User: Which surface of the target does this minibinder cover? The target is a ParB/Sulfiredoxin domain-containing protein from the Chryseobacterium group.

Target sequence: MFCHTPADDDYDSARNYLELLFPEEKAAELVEQLKKAEIKLKKAKDIMRASRLDLLPMDNQFVQYDIHKARRKELMGPIMLVRGNERLIIADGFHRMCAAYYLGEEIEIPCLIV

Starting binder: QSARERRAFAKEVLSLFADYAKVFEENGLDEYDYFVLYFNRSGIAKVTHEPTGTTVIKRLRPGDNKSMRKVANEALDEMIKIQLQ

Folding the sequences together gives this model.
Amino acid sequence: MFCHTPADDDYDSARNYLELLFPEEKAAELVEQLKKAEIKLKKAKDIMRASRLDLLPMDNQFVQYDIHKARRKELMGPIMLVRGNERLIIADGFHRMCAAYYLGEEIEIPCLIV
Amino acid sequence: QSARERRAFAKEVLSLFADYAKVFEENGLDEYDYFVLYFNRSGIAKVTHEPTGTTVIKRLRPGDNKSMRKVANEALDEMIKIQLQ
Repeated sequence: MFCHTPADDDYDSARNYLELLFPEEKAAELVEQLKKAEIKLKKAKDIMRASRLDLLPMDNQFVQYDIHKARRKELMGPIMLVRGNERLIIADGFHRMCAAYYLGEEIEIPCLIV
Repeated sequence: QSARERRAFAKEVLSLFADYAKVFEENGLDEYDYFVLYFNRSGIAKVTHEPTGTTVIKRLRPGDNKSMRKVANEALDEMIKIQLQ
């Protein structure tokens, strides 16, 4: 379902999101740390609890398409996570994390965590 | 709906293609060309043949006692007929 190599756009997606939460210099620093981070395996249920987010519903078309990618054995990149003061921040990969949750609660997801 | 129910539904979508694997193989159809999309709240199943954009839509009508799986089966059956014409 997942590979350990981010897609070409994933770092830019993470940067764009982190710039909403942090000044641009800090967001750029976090992205450089994500590029250097080692893969860690985490379950979707633990990520959801630490992030305090609710799962997107199955009616979400992007979640359903990520399930379709998994069915056709297309590998998706790791989830990008940032440790915030009060919660885990999902900088990239929320739809594919939800898709993994729906496919199996025991599925371990490769993550980059800074 | 509970997270358990949504997980069971996602696995049901995958098993739908397992049930059709022989039909796809025997008819020379690539099962990976087909995306099945469920709109559970609307009772709609949509099947797309991605290379051509061909789309079949089936819906659960008010008062029906069919499952969404049967609705998706009907959509896939019709799509296969279209592809074999």

Expert: It covers a loop around M58 and D59, the helical stretch from Q61 to R72, and a patch around Y102. The binder meets these with its first helix, its first strand and nearby loops. Here, residues numbered 50 or below are the binder's, and higher ones are the target's. All structures and changes in binding are computed, not measured.

User: The first trial is F to Y at position 39, a strand residue that only grazes D59. What happens?

Expert: Predicted affinity decreases, and no reliable pose emerges. The added hydroxyl may be hard to accommodate, though so light a contact explains little. The starting design remains the template, the best so far.

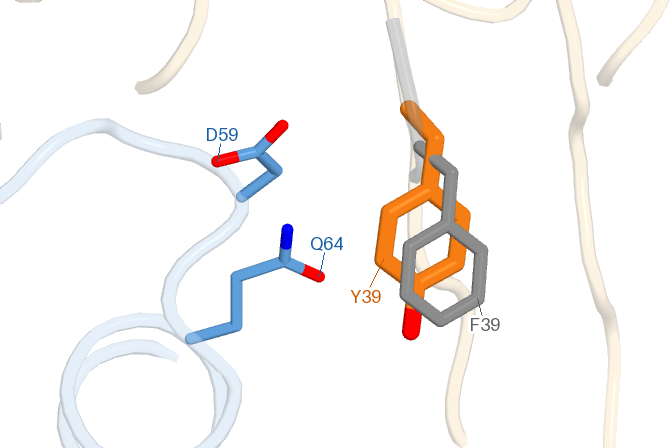
F to Y at position 39 near D59 and Q64, with the old side chain gray, the new one orange and target residues blue. Dashes in these pictures mark polar contacts in a single prediction; the discussion ignores those that don't recur across predictions.

User: What about L to I at position 37, where the strand rests on Q61 and Q64?

Expert: Predicted affinity is essentially unchanged. Isoleucine reaches the same two glutamines, so the different branching seems to matter little. The template stays.

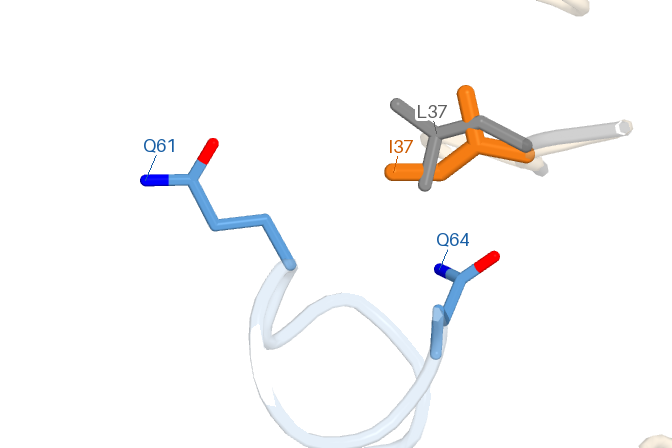
L to I at position 37, beside Q61 and Q64.

User: And A to S at position 10? This helix residue sits against M58 and Y102.

Expert: Predicted affinity falls sharply, leaving no dependable pose. Serine probably puts a hydroxyl into a snug, nonpolar spot with no partner to replace the water it loses.

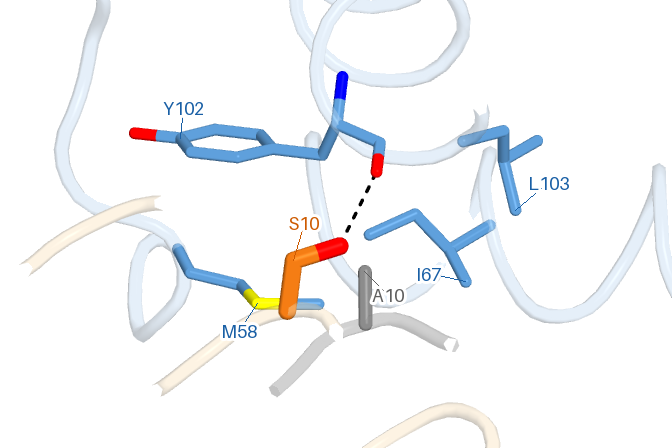
A to S at position 10, among M58, I67, Y102 and L103.

User: Next is Y to M at position 32, in a loop lying against R71 and R72.

Expert: Predicted affinity increases, making this the new template. M32 leans on R72 and hydrogen-bonds to it through its backbone. The backbones of Y34 and V36 gain bonds to R72 and H68, and F17 reaches H68, although E50 loses its bonds to Y65 and H68, and L14 leaves R71. The flexible methionine may let the strand settle better along the target helix.

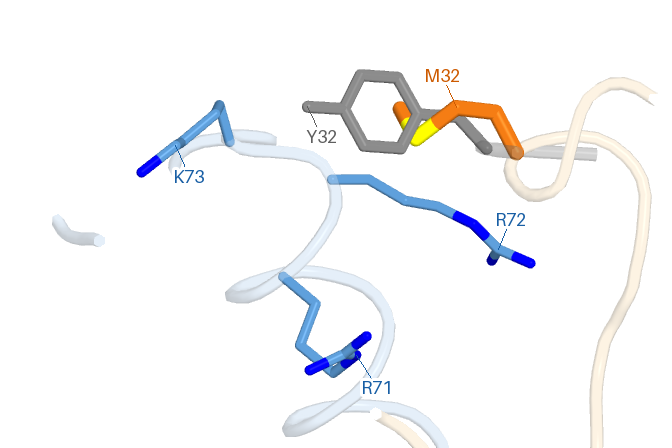
Y to M at position 32, near R71, R72 and K73.

User: How about R to E at position 6, V to L at position 36 and F to N at position 39 together? In the template, R6 touches Y102 and L55, bonding to the latter's backbone. V36's backbone bonds to H68, and F39 contacts D59 and Q61.

Expert: Little changes in predicted affinity, so none is kept. E6 touches P57 and bonds to the M58 backbone, L36 just brushes Q64, and N39 retains D59. E31 gains a salt bridge with R71, while Y34 loses its bond to R72. Gains and losses may cancel.

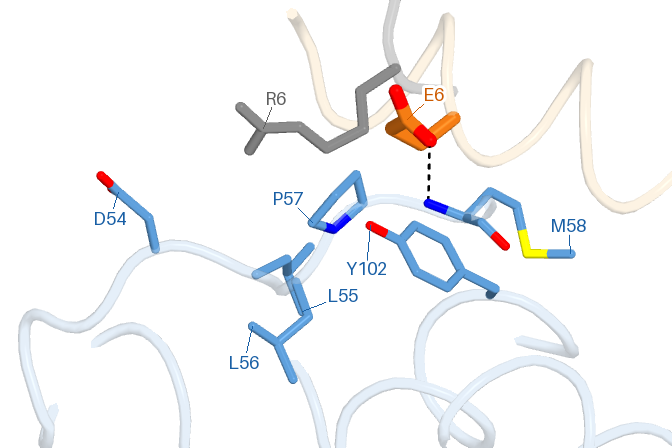
R to E at position 6, near L55, P57, M58 and Y102.

User: Suppose we combine F to R at position 9, M to E at position 32 and Y to N at position 38. F9 lies on M58, M32 on R72, and Y38's backbone bonds to Q64.

Expert: There is a large decrease in predicted affinity, with no trustworthy pose. Two nonpolar contact residues become charged and the strand loses a ring, but this trial cannot separate their effects.

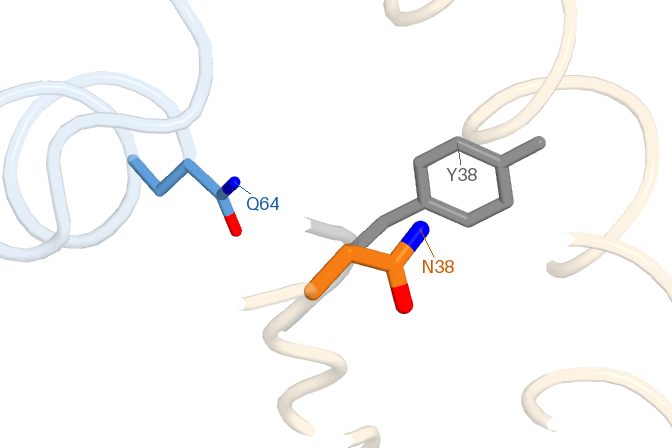
Y to N at position 38, beside Q64.

User: What does R to K at position 41 do? This loop arginine makes a salt bridge and a backbone hydrogen bond with D59.

Expert: Predicted affinity drops steeply, and the binder cannot be placed reliably. Lysine keeps the charge, so arginine's reach or forked hydrogen-bonding tip may matter in this particular template.

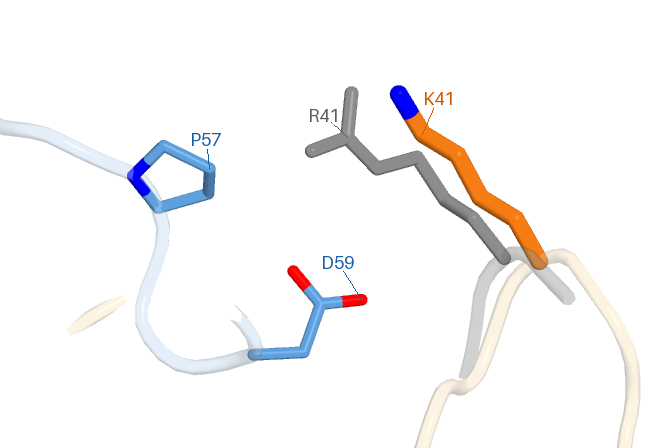
R to K at position 41, near P57 and D59.

User: Now take R to Y at position 6, F to Y at position 9 and F to Q at position 17. R6 touches L55 and Y102, F9 touches M58, and F17 lies against I67, H68 and R71.

Expert: Predicted affinity holds about level, and the template stands. Y6 rests along L55, L56 and P57, Y9 adds a hydrogen bond to D59, and Q17 bonds to R71 but leaves I67 and H68. E50 regains H68, while Y34 and V36 lose their backbone bonds. The new contacts plausibly just offset those given up.

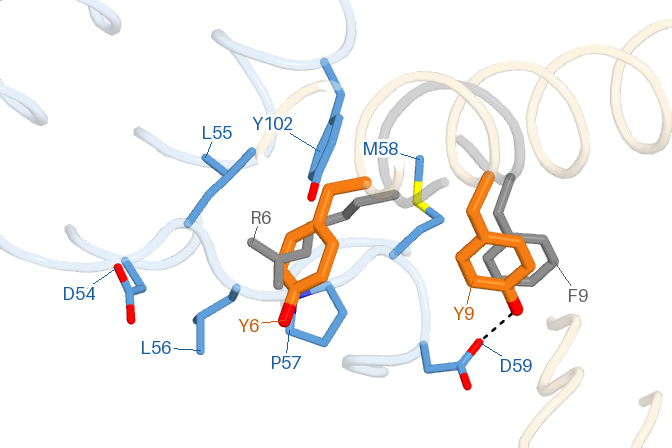
R to Y at position 6 and F to Y at position 9, near L55, P57, M58, D59 and Y102.

User: And A to S at position 10 with L to F at position 14 and F to M at position 35? A10 meets M58 and Y102, L14 meets L103, and F35 covers Q64, Y65 and H68.

Expert: The set greatly decreases predicted affinity and yields no clear pose. The serine alone did the same to the starting design, so it could suffice here, leaving the other two mutations unjudged.

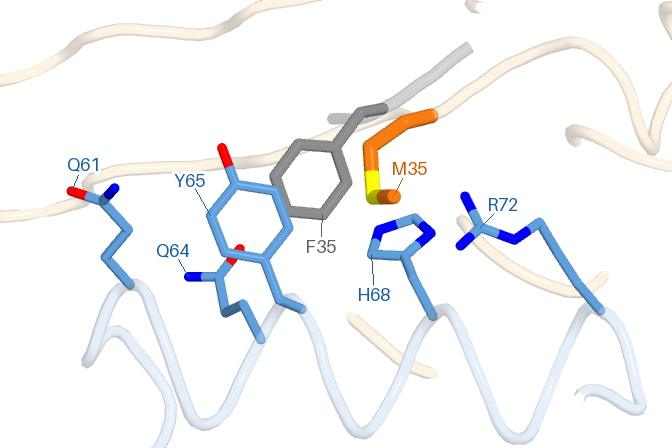
F to M at position 35, facing Q64, Y65, H68 and R72.

User: What about Y to D at position 38, where the backbone bonds to Q64?

Expert: Predicted affinity is much lower, and no convincing pose appears. Aspartate could offer the same backbone bond, so the contacts do not explain this. It forms strands poorly, however, and may unsettle this one.

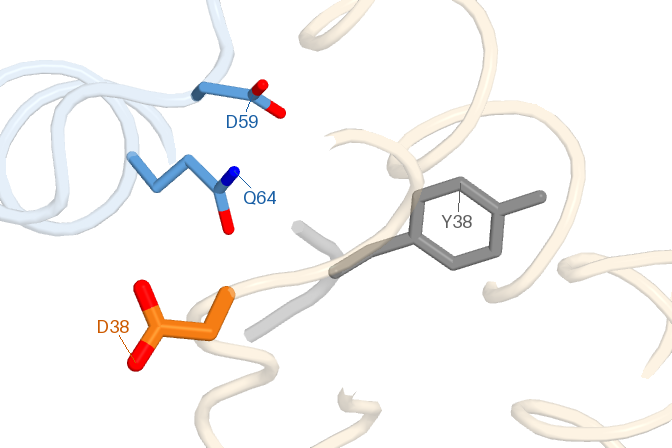
Y to D at position 38, laid onto the earlier design's pose near D59 and Q64.

User: Does the opposite charge, Y to K at position 38, behave differently at that Q64 contact?

Expert: No, predicted affinity again plunges, and the pose is uncertain. Since both charges fare alike, the likelier cause is losing the tyrosine, whose ring may support the strand.

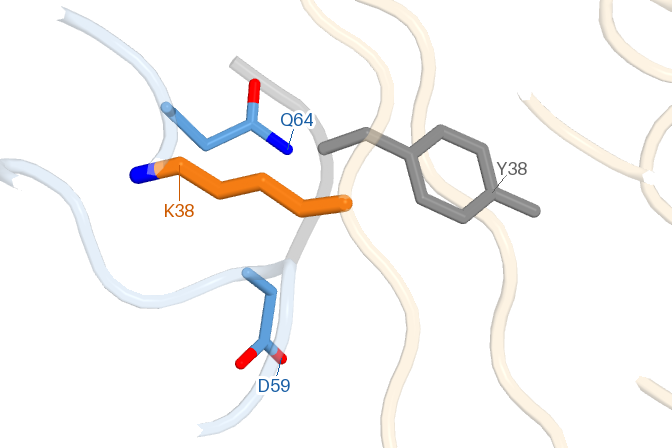
Y to K at position 38, near D59 and Q64.

User: Next comes F to A at position 35, removing the ring over Q64, Y65 and H68.

Expert: A large loss of predicted affinity follows, without a credible pose. A methyl group is probably too small to cover this face of the target helix.

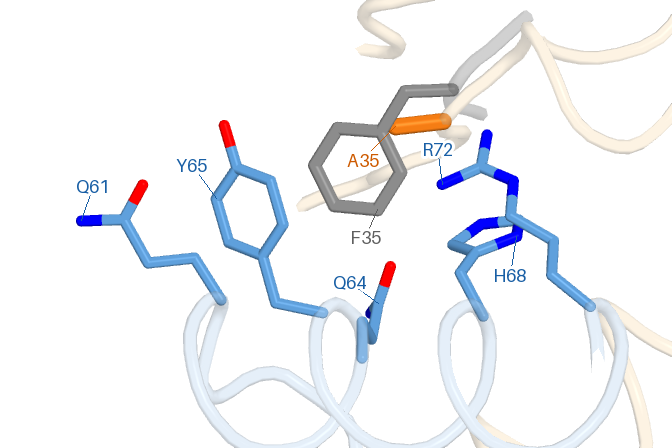
F to A at position 35, laid onto the earlier design's pose beside Q64, Y65 and H68.

User: And V to G at position 36, whose backbone bonds to H68?

Expert: Predicted affinity decreases, with no well-defined pose. Glycine may make the strand too flexible. Leucine was tolerated here within a combination, which suggests a need for a side chain, though not necessarily valine.

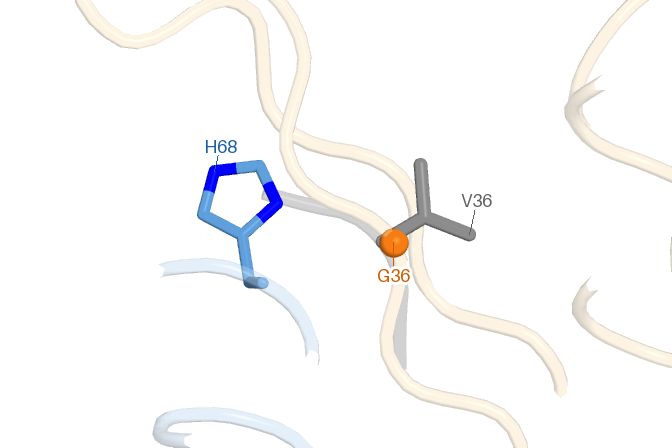
V to G at position 36, next to H68.

User: Consider F to L at position 35, L to F at position 37 and R to K at position 41. F35 covers Q64, Y65 and H68, L37 touches Q64, and R41 pairs with D59.

Expert: Predicted affinity increases greatly, and all three enter the template. L35 contacts Y65, H68 and R72, while F37 spans Q64 and Y65. K41 keeps the backbone bond to D59 without the salt bridge. R7 also gains a bond to Y101, and F39 reaches Q64. Moving the ring along the strand may fit the helix better, but no single mutation can be credited. Lysine alone was strongly unfavorable, so its effect appears to depend on the other positions.

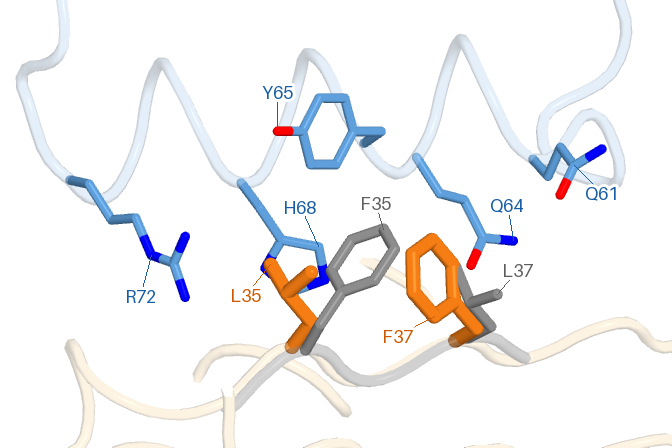
F to L at position 35 and L to F at position 37, along Q61, Q64, Y65, H68 and R72.

User: What of F to D at position 39? That ring now contacts D59, Q61 and Q64.

Expert: Predicted affinity decreases severely, and the pose is unresolved. Aspartate gives up the ring and may repel D59. Neutral asparagine was tolerated in an earlier combination, which fits a problem of charge.

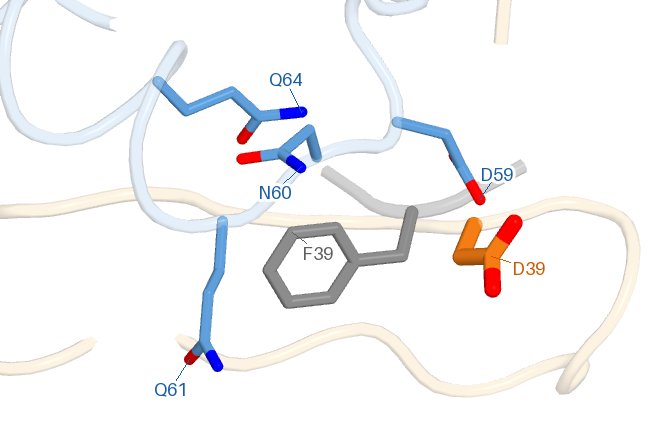
F to D at position 39, laid onto the earlier design's pose near D59, Q61 and Q64.

User: And R to K at position 6, which in this template rests on P57 and Y102?

Expert: This increases predicted affinity and is kept. K6 trades those contacts for a hydrogen bond to the L55 backbone. Its slimmer tip may suit that loop, though arginine made the same bond in an earlier template, so the explanation is incomplete.

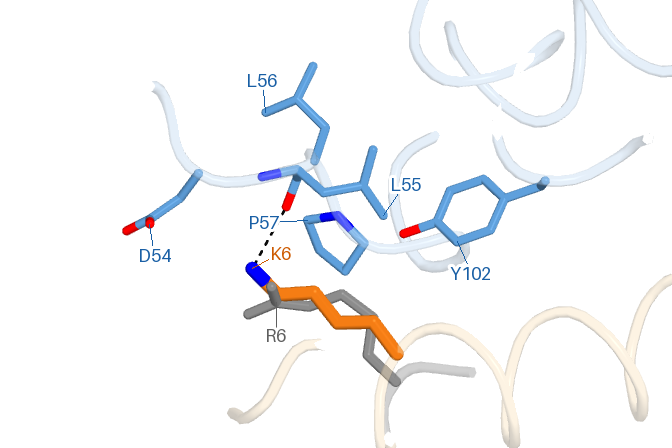
R to K at position 6, near L55, P57 and Y102.

User: Which design comes out best overall?

Expert: That last one, carrying K6, M32, L35, F37 and K41. Its predicted affinity is far above the start's, and its interface is modelled with confidence.

Final binder: QSAREKRAFAKEVLSLFADYAKVFEENGLDEMDYLVFYFNKSGIAKVTHEPTGTTVIKRLRPGDNKSMRKVANEALDEMIKIQLQ

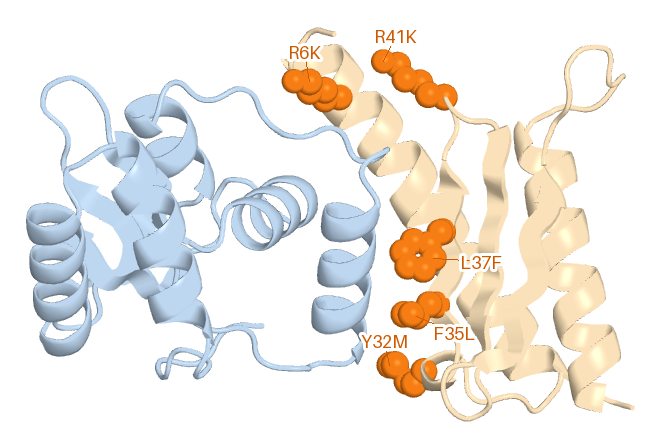
The final complex, with the target pale blue, the binder pale orange and side chains that differ from the start as orange spheres.

User: So what does this target want from a binder?

Expert: The predictions favor nonpolar helix residues over M58, I67, Y102 and L103, with a small alanine at position 10 flanked by F9, V13, L14 and F17. They also favor a strand and adjoining loops whose backbone bonds to R72, H68, Q64 and D59. That stretch does best with methionine at 32, leucine at 35 together with phenylalanine at 37, valine at 36, tyrosine at 38 and phenylalanine at 39.

Around the edge, lysine at 6 reaches L55, while R7, E31 and E50 pair with E105, R71 and R72. Lysine at 41 is supported only alongside the changes at 35 and 37. The predictions argue against serine at 10, alanine at 35, glycine at 36, aspartate or lysine at 38, and tyrosine or aspartate at 39.